# An antibody Fv against a bacterial reverse transcriptase-like protein

This site asks one binder to handle two kinds of chemistry. A helix displays tyrosine, isoleucine and leucine side chains next to an arginine and a histidine, then runs into a loop with acidic residues and exposed backbone. A binder has to cover the greasy surface while leaving the nearby charges and polar groups with partners, whether from the protein or from water.

The target was a bacterial reverse transcriptase-like protein, possibly just one domain of it: MPRNFLLYADGGSRGNPGEAAFGAVISESGKLVAELSERIGVATNNVAEYSGLIAGLRAIHQLDPEAQVLARMDSKLIVEQMSGNWKIKNHMQIP

The starting Fv was: VH: EVKLEESGGGLVQPGGSMKLSCAASGFTFNSVFMDWVRQSPEKGLEWVAEIIKIDDFPAIHYAESVKGRFTVSRDDSKSSVYLQMNSLRAEDTGIYYCSGPGFKYWGQGTLVTVSA VL: QVVLTQSPGIMSASPGEKVTITCSASSSVNYMYWFQQKPGTSPKLWIYSTSTLASGVPARFRGSGSGTSYSLTISRMEAEDAATYYCQQYNKNLYTFGGGTKLEIK

The predicted pose of the binder on its target:
């Protein structure tokens, strides 16, 4: 059975673009598996947010290349299966 | 059945250029990591490059030995990954494999020979 | 970048012997991957996440370790296990492979 992970990813910059960083939190069955953070230099908010998502997916990839991942980025929901079988996204929240 | 098929290898002189292709089938190609790995008798297996694209946001990384000379790219509409190799050197000689996702699947490789 | 040193480089084992191949990292890593390669074929993912056997890998194989020290063990050598084994790690956006261990059957 494939493992199932929950990934929260976030990122932002000062001034968009500006000094940027991301954070990601990975859990499995309600238990913390990993926390990631990294400064990435000058970037936009979108670049920072996607960098956090990709870093989280890579970390899960190291644990199980066939994992199913439910990823959230702000109000965006992403479902990934690392074997490439399917992906589901939710609508972004409009402020 | 998953299939990765590399092509584009051959003989090239030092300083030359070459572009490799990898055609993928049997899995959903979008939003997965894909890697290039090369092999020679002298160095064994050596990771070369990795690419992922989520929506329109790519993340690309290179081994130090090829950075600035090689460019990896992908075309999701063709389920393909490419490796553009410039300023080739003798030490770039080897069998080039396309691999992924998660190094689970490997193609048969394409031979690149850099020789004067 | 993290250097992986495999030991031994070449070894032989008789059928039924226990085999241990080691992989030492120059700095601490979180997980180790192992690949099996037979002559004339592509590498195959054999063990991932340090200890999880890939699909189709016989139960006589075991992966273990942490930090800088990892190993692949075959509890009882079989002729089909003769191959070259490579360890691989990921750190800070870079993958590196060990130099390989060629395992031969006596």
């Amino acid at each position: 059975m494939p493992r199932n992970f929950l990934l929260y990813a976030d990122g932002g910059s000062r001034g968009n673009p500006g000094e940027a960083a991301f954070g990601a939190v990975i859990s499995e069955s309600g238990k913390l598996v990993a926390e990631l953070s990294e400064r990435i230099g000058v970037a936009t908010n979108n670049v920072a947010e996607y960098s956090g998502l990709i870093a989280g997916l890579r970390a899960i990839h190291q644990l199980d290349p066939e994992a199913q991942v439910l990823a959230r980025m702000d109000s965006k929901l992403i479902v990934e299966q690392m074997s490439g079988n399917w992906k589901i996204k939710n609508h972004m929240q409009i402020p | 059945e998953v299939k990765l098929e590399e092509s584009g290898g051959g003989l090239v002189q030092p300083g030359g250029s070459m572009k490799l292709s990898c055609a993928a089938s049997g899995f959903t190609f979008n939003s997965v990591f894909m890697d290039w790995v090369r092999q020679s008798p002298e160095k064994g297996l050596e990771w070369v490059a990795e690419i992922i694209k989520i929506d329109d946001f790519p993340a690309i990384h290179y081994a130090e030995s090829v950075k600035g000379r090689f460019t990896v790219s992908r075309d999701d509409s063709k389920s393909s990954v490419y490796l553009q190799m410039n300023s080739l050197r003798a030490e770039d000689t080897g069998i080039y494999y396309c691999s992924g996702p998660g190094f689970k699947y490997w193609g048969q490789g394409t031979l690149v020979t850099v020789s004067a | 970048q993290v250097v992986l040193t495999q030991s031994p480089g070449i070894m032989s084992a008789s059928p039924g012997e226990k085999v241990t191949i080691t992989c030492s990292a120059s700095s601490s890593v979180n997980y180790m991957y192992w690949f099996q390669q037979k002559p004339g074929t592509s590498p195959k993912l054999w063990i991932y996440s340090t200890s999880t056997l890939a699909s189709g890998v016989p139960a006589r194989f075991r992966g273990s370790g942490s930090g800088t020290s990892y190993s692949l063990t075959i509890s009882r050598m079989e002729a089909e296990d003769a191959a070259t084994y490579y360890c691989q790690q990921y750190n800070k956006n870079l993958y590196t492979f060990g130099g390989g261990t060629k395992l031969e059957i006596k």

The structures were computed, and every change in binding reflects a model's rating of that variant's interface, not a measurement. Residues are numbered sequentially along each chain, not by an antibody scheme. Each trial was built on and compared with the baseline, the best design up to that point.

## CDR-H2 and the start of the helix

Trial 1 made the change heavy F57E, replacing a ring that lay against target N46, V47 and Y50. The predicted effect was strongly negative. The variant could not be placed on the target with confidence, so its contacts are unknown. A carboxylate is costly to bury and probably made a poor substitute for an aromatic ring on this largely nonpolar patch.

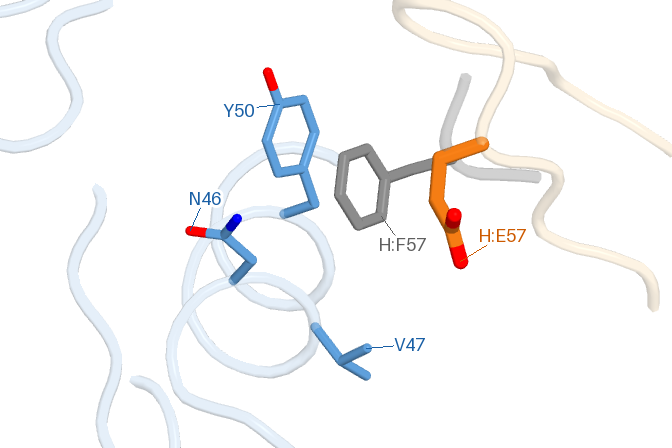
Heavy F57E, laid onto the baseline's pose near target N46, V47 and Y50, with the old side chain in gray, the new one in orange and target residues in blue. These views use one predicted model apiece and draw its polar contacts as dashes; some don't hold up in repeat predictions, and the text doesn't count them.

Trial 2 combined heavy D55W, heavy F57T and light Y31F. Heavy D55 had hydrogen-bonded to target Y50, heavy F57 had covered the same patch as before, and light Y31 had rested on target L63. A large loss was predicted, again without a reliable binding geometry. Removing two established partners of target Y50 is a plausible cause, though the three changes cannot be separated.

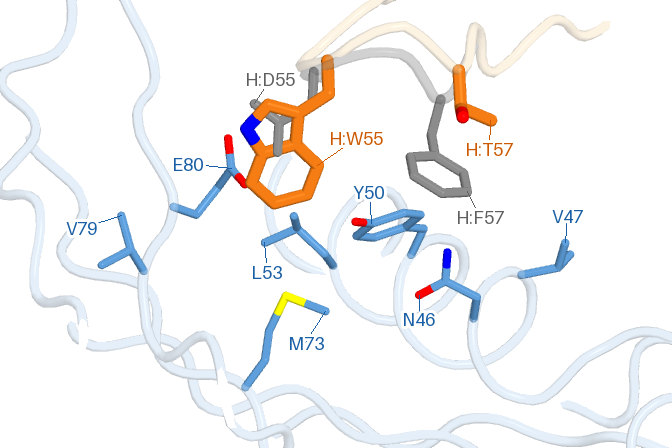
Heavy D55W and F57T with target N46, V47, Y50 and L53.

## The acidic loop and the edges of the site

Trial 3 paired heavy S31G with light A54K, at positions where neither old residue had a steady contact with the target. The pair was predicted to stabilize the complex and became the baseline. Light K54 formed a salt bridge with target E66, while heavy G31 only grazed target W86. Hydrogen bonds also appeared from light Y48 to target D64 and from light Y95 to target R58. A positive charge beside the acidic loop is the more obvious explanation, but neither change was tested alone.

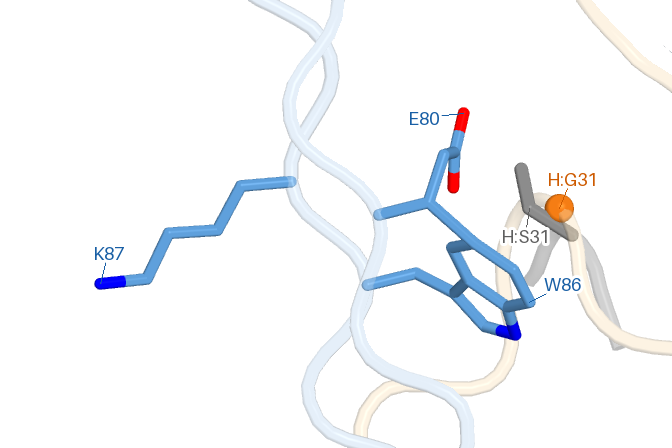
Heavy S31G near target E80, W86 and K87.

In trial 4, heavy P101S replaced a CDR-H3 proline that brushed target H61 and P65. The predicted effect was neutral, and the proline stayed. The serine made the same faint contacts, plus others with target Q81 and G84, and the bond from light Y95 to target R58 disappeared. Neither small residue seemed to engage the target enough to matter.

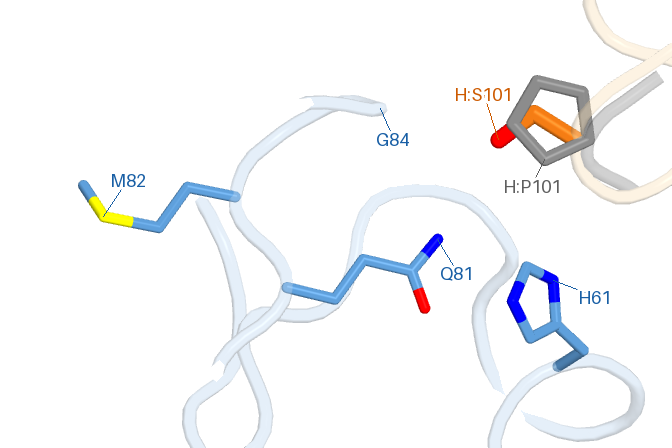
Heavy P101S among target H61, Q81, M82 and G84.

Trial 5 tested light S49V, where the serine had hydrogen-bonded to the backbone of target L63. This variant was expected to be a much weaker binder. The valine packed against target L63 but had no hydroxyl to offer. Light N93 gained a bond to target R58, but light Y31 lost its contact with target Q62, and light Y33 and Y48 lost their bonds to the target H61 backbone and target D64. A bulkier, nonpolar side chain probably disturbed the close fit around the end of the helix.

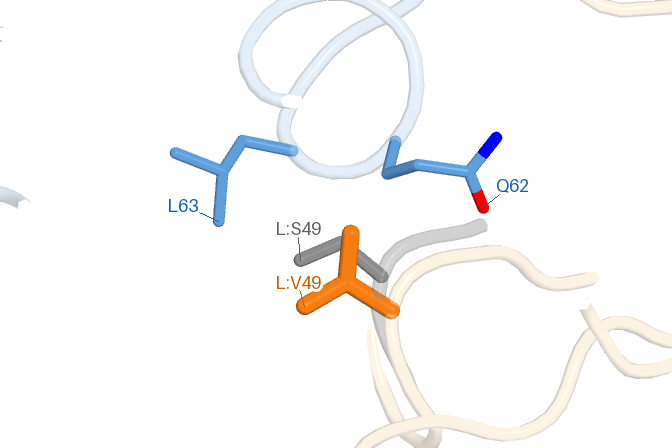
Light S49V beside target Q62 and L63.

## The middle of the helix and the flanking loops

Trial 6 was heavy F33I. The phenylalanine had spanned target I54, L57, R58 and H61, at the middle of the site. In the model, the variant scored far below the baseline and had no dependable placement. Isoleucine is also hydrophobic, so the position probably needed the reach and flat face of a ring, which a branched side chain cannot supply.

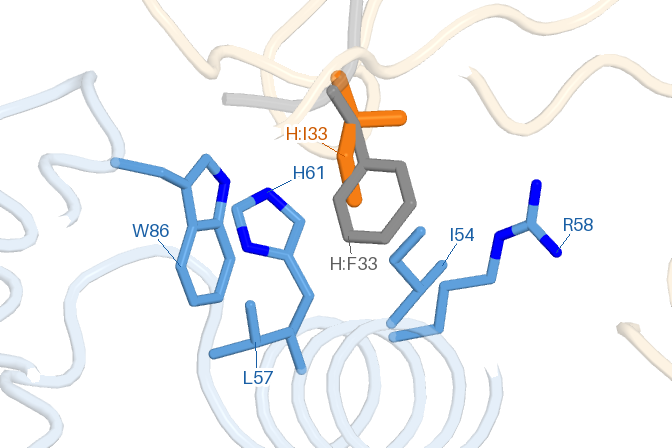
Heavy F33I with target I54, L57, R58, H61 and W86.

Trial 7 introduced heavy K104L. The lysine had formed a salt bridge with target E66 and a hydrogen bond to the backbone of target P65. The predicted effect was positive, and the change was carried forward. The leucine gave up both polar interactions and packed against target P65 and E66. The contacts do not fully explain this result. With light K54 already paired to the glutamate, a second lysine may have added little, whereas leucine could cover nonpolar atoms without the cost of stripping water from a charge.

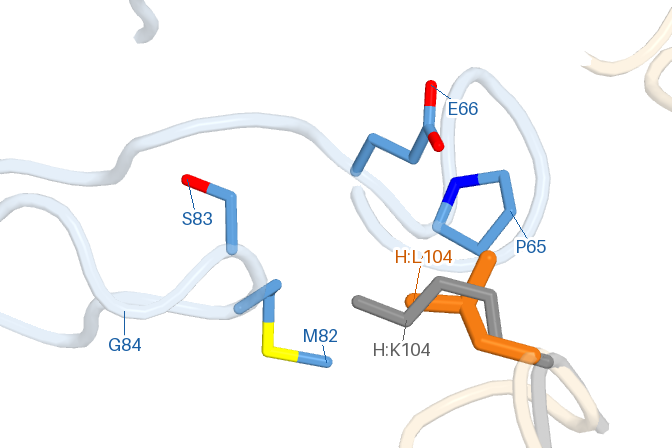
Heavy K104L near target P65, E66 and M82.

Trial 8 joined heavy F57A to light Y48F. Heavy F57 had covered target N46, V47 and Y50, and light Y48, a framework residue, had lain on target D64 and P65. Together they were predicted to destabilize the complex. Light F48 kept the packing of the tyrosine, but heavy A57 reached only target Y50. The reduced coverage of the helix is the likelier cause, in keeping with trial 1, although the missing tyrosine hydroxyl could have contributed.

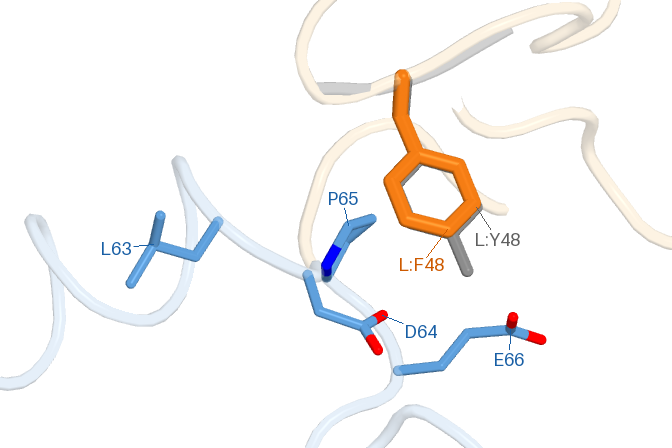
Light Y48F against target L63, D64, P65 and E66.

Trial 9 made three heavy-chain changes: N30S, G31S and D56N. Of the old residues, only heavy G31 met the target, with a glancing contact to target E80. Predicted binding was essentially unchanged, and the baseline was kept. The Fv shifted on the target, but none of the new residues made a steady contact. These positions apparently lay too far out for mild polar swaps to count. Restoring the serine at heavy 31 with no evident cost also hinted that light K54 had mattered more in trial 3.

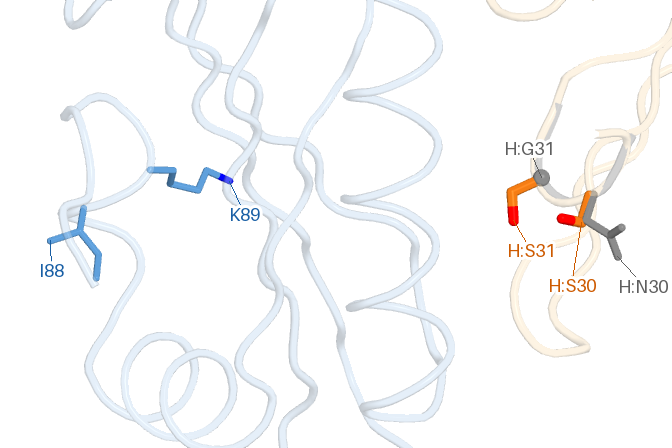
Heavy G31S and N30S near target I88 and K89.

## Polar contacts along the helix

Trial 10 brought together heavy D55N, heavy A59V and light Y90L. Heavy D55 had bonded to and packed against target Y50, and heavy A59 had touched target I54. Light Y90 had hydrogen-bonded to target R58 while lying against it and target Q62. The result was a predicted loss. Heavy N55 kept the hydrogen bond, heavy V59 still met target I54, and heavy F57 traded target N46 for target I54. Light L90 packed on target Q62 and made a backbone hydrogen bond with it, but no longer reached target R58. Losing that tyrosine–arginine contact may have been the main cost, though no variant isolated it.

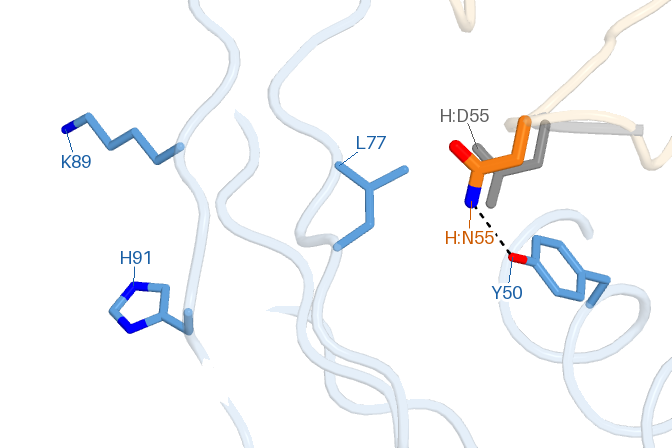
Heavy D55N with target Y50, L77, K89 and H91.

Trial 11 comprised heavy E50K, light Y48R and light S49L. Heavy E50 had formed a salt bridge with target R58, light Y48 had packed on target D64 and P65, and light S49 had touched target L63 and bonded to its backbone. The set was predicted to destabilize the complex severely, and no trustworthy arrangement emerged. A lysine facing target R58 would turn attraction into repulsion, and leucine at light 49 may have repeated the trouble seen with valine. The share of each change is unknown.

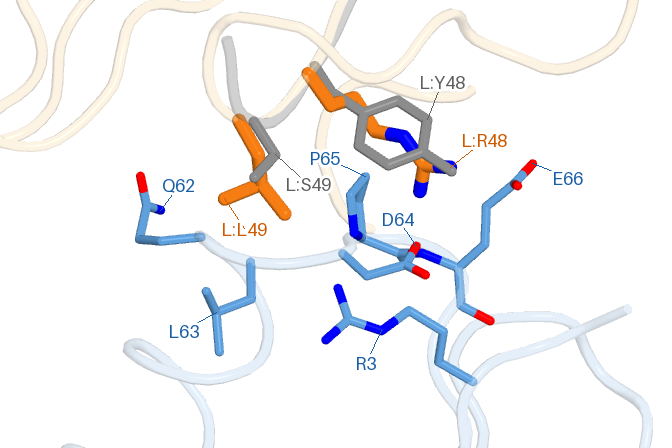
Light Y48R and S49L, laid onto the baseline's pose near target Q62, L63, D64, P65 and E66.

## CDR-H3 and the region between loop and strand

Trial 12 combined heavy P101R, heavy G102S and light N30S. Heavy P101 had only skimmed target H61 and M82, heavy G102 had skimmed target H61 and P65, and light N30 had no steady contact. The variant was expected to be a stronger binder and became the baseline.

Heavy R101 hydrogen-bonded to the backbone of target P65 and A67, formed a salt bridge with target E80 and packed on target M82. Heavy S102 bonded to and packed against target H61. Light S30 made no steady contact, and heavy L104 lost its packing on target P65. Arginine's length and multiple hydrogen-bond donors probably let it reach partners that serine had missed in trial 4, but the credit belongs to the combination.

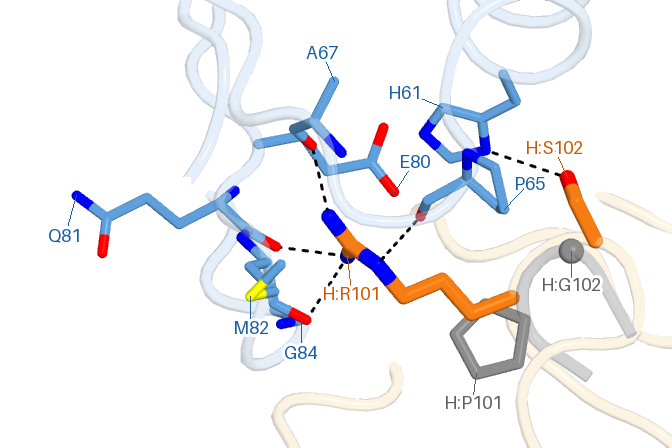
Heavy P101R and G102S among target H61, P65, A67, E80 and M82.

Trial 13 paired heavy Y105I with light S49L. Heavy Y105 had grazed target M82, and light S49, in this baseline, had simply packed against target L63. The predicted effect was negative and large. Heavy I105 made no steady contact. Light L49 still touched target L63 and light L45 gained target P65, but light Y31 came away from target Q62 and L63, and heavy A59 from target I54. The serine had no hydrogen bond to lose this time, so crowding is an explanation that fits both valine and leucine. The heavy-chain change may also have played a part.

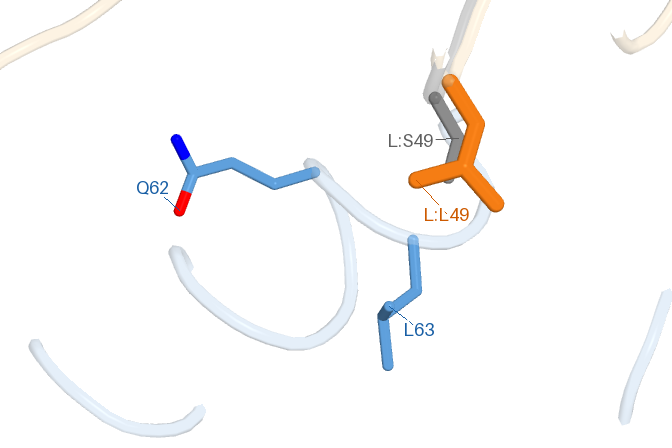
Light S49L beside target Q62 and L63.

## CDR-H1 and the contacts across the helix

Trial 14 made the changes heavy T28S and G31S. The threonine had packed on target G84, N85 and W86, and the glycine had brushed target E80 and W86. The modelled complex scored about level with the baseline, which was retained. The binding position moved, leaving heavy S28 on target P95 and heavy S31 in faint contact with target M92 and I94. This edge of the interface seemed able to exchange one loose set of contacts for another.

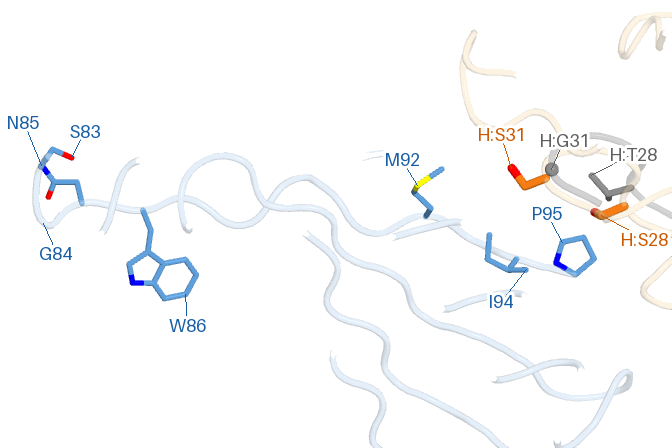
Heavy T28S and G31S near target G84, N85, W86, M92, I94 and P95.

Trial 15 tested heavy I54F with heavy F57R. Heavy I54 had packed on target Y50, L53 and I54, and heavy F57 on target V47, Y50 and I54. The variant was expected to be a weaker binder. Heavy F54 extended its reach to target L57 and M92, and both new residues made backbone hydrogen bonds with target Y50. However, heavy R57 packed only on that tyrosine, the Fv shifted, and heavy D55 lost its hold on target Y50. The added contacts probably failed to make up for the disrupted fit of CDR-H2.

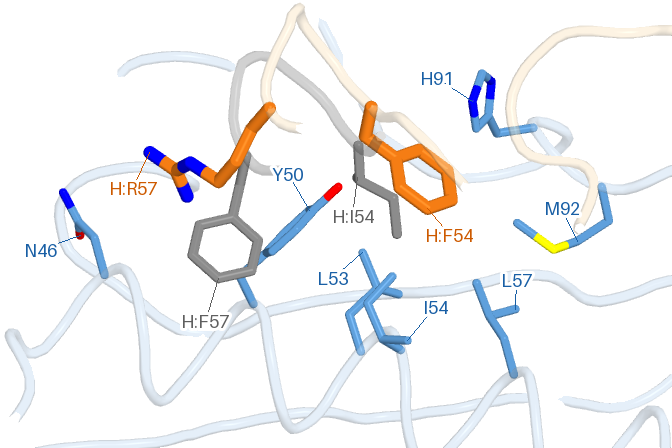
Heavy I54F and F57R with target Y50, L53, I54, L57 and M92.

Trial 16 combined heavy F33D, heavy D55S and light Y90N. Heavy F33 had covered target I54, L57 and R58. Heavy D55 had bonded to target Y50 and formed a salt bridge with target K76, while light Y90 had engaged target R58 and Q62. A steep loss was predicted, and the model found no convincing complex. Small polar residues in place of two rings probably left the helix poorly covered, and the aspartate would have put a charge against its hydrophobic face.

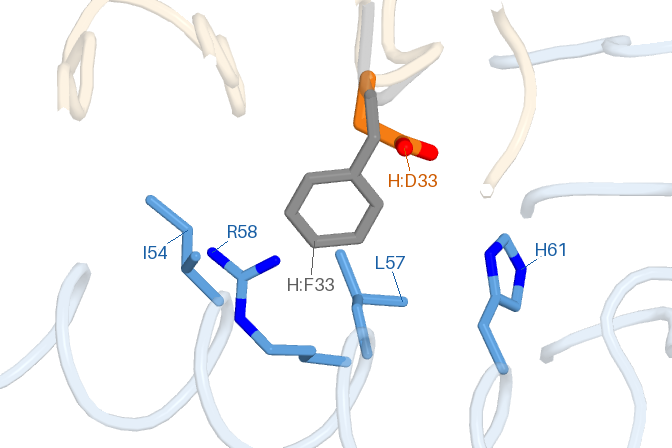
Heavy F33D, laid onto the baseline's pose beside target I54, L57, R58 and H61.

Trial 17 paired heavy F29I with light Y33K. Heavy F29 had no steady contact, whereas light Y33 had packed on target Q62 and bonded to its backbone. Neither gain nor loss was predicted, and the changes were not kept. Heavy I29 stayed clear of the target, light K33 only brushed target H61 and Q62, and heavy I54 and A59 both lost contact with target I54. The contacts do not explain why these losses were tolerated.

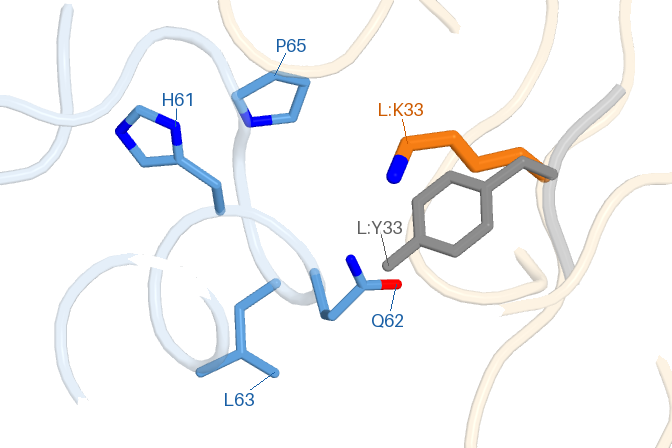
Light Y33K near target H61, Q62, L63 and P65.

Trial 18 brought together heavy F33I, heavy Y105A and light Y31R. Heavy F33 had lain across target I54, L57 and R58, heavy Y105 had grazed target M82, and light Y31 had packed on target Q62 and L63. The computed interface scored far below the baseline. Heavy I33 touched only target H61, heavy A105 had no steady contact, and light R31 kept only target L63. Heavy R101 lost its bonds to the target backbone, and light Y90 its bond to target R58. In exchange, light Y48 and S55 bonded to target E66, and heavy L104 regained target P65. Since heavy F33I alone gave a large predicted loss in trial 6, it may well have been enough here too.

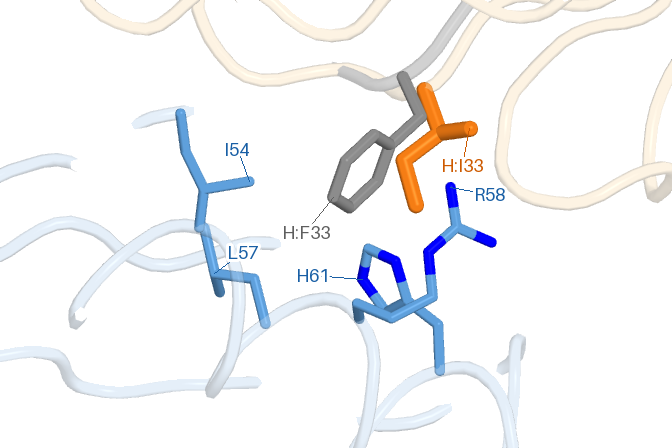
Heavy F33I with target I54, L57, R58 and H61.

## The complete interface

The best design was the one from trial 12. It carried heavy S31G, P101R, G102S and K104L, along with light N30S and A54K. It was predicted to bind much more strongly than the starting Fv, and its interface was modelled with confidence.

Its sequence was: VH: EVKLEESGGGLVQPGGSMKLSCAASGFTFNGVFMDWVRQSPEKGLEWVAEIIKIDDFPAIHYAESVKGRFTVSRDDSKSSVYLQMNSLRAEDTGIYYCSGRSFLYWGQGTLVTVSA VL: QVVLTQSPGIMSASPGEKVTITCSASSSVSYMYWFQQKPGTSPKLWIYSTSTLKSGVPARFRGSGSGTSYSLTISRMEAEDAATYYCQQYNKNLYTFGGGTKLEIK

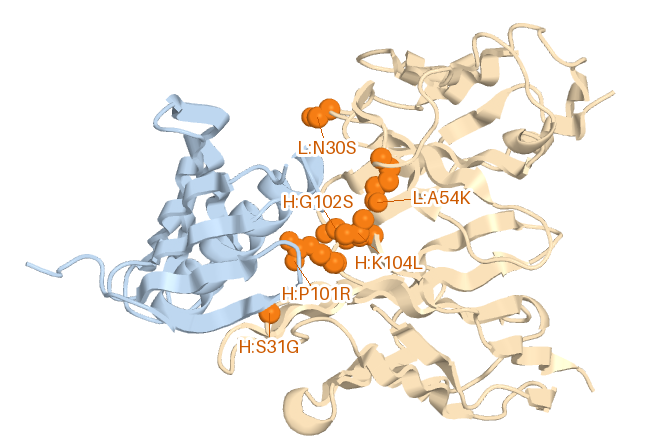
The final complex, with the target in pale blue, the binder in pale orange and the side chains that differ from the start as orange spheres.

## What the target wants from a binder

The predictions favored aromatic cover on the helix, with heavy F33 over target I54, L57 and R58 and heavy F57 over target V47, Y50 and I54. Heavy I52, I54 and A59 filled in around them. The favored designs also kept polar partners along the helix: heavy E50 and light Y90 and Y95 for target R58, and heavy D55 for target Y50 and K76. Support for these came from the modelled contacts and from combined changes only.

Around the acidic loop, the predictions favored positive residues that could reach an available partner, namely light K54 at target E66 and heavy R101 at target E80 and the loop backbone. Heavy S102 supplied a small polar partner for target H61. Charge was not favored everywhere, since leucine was preferred to lysine at heavy 104. Heavy 28, 30, 31 and 56 tolerated the mild swaps tried.

The predictions argued against replacing the ring at heavy 33 or 57 with smaller or charged side chains, and against bulkier hydrophobic residues at light 49, where a small serine suited target L63. With less certainty, they also disfavored removing the partners of target R58 or facing it with a positive charge.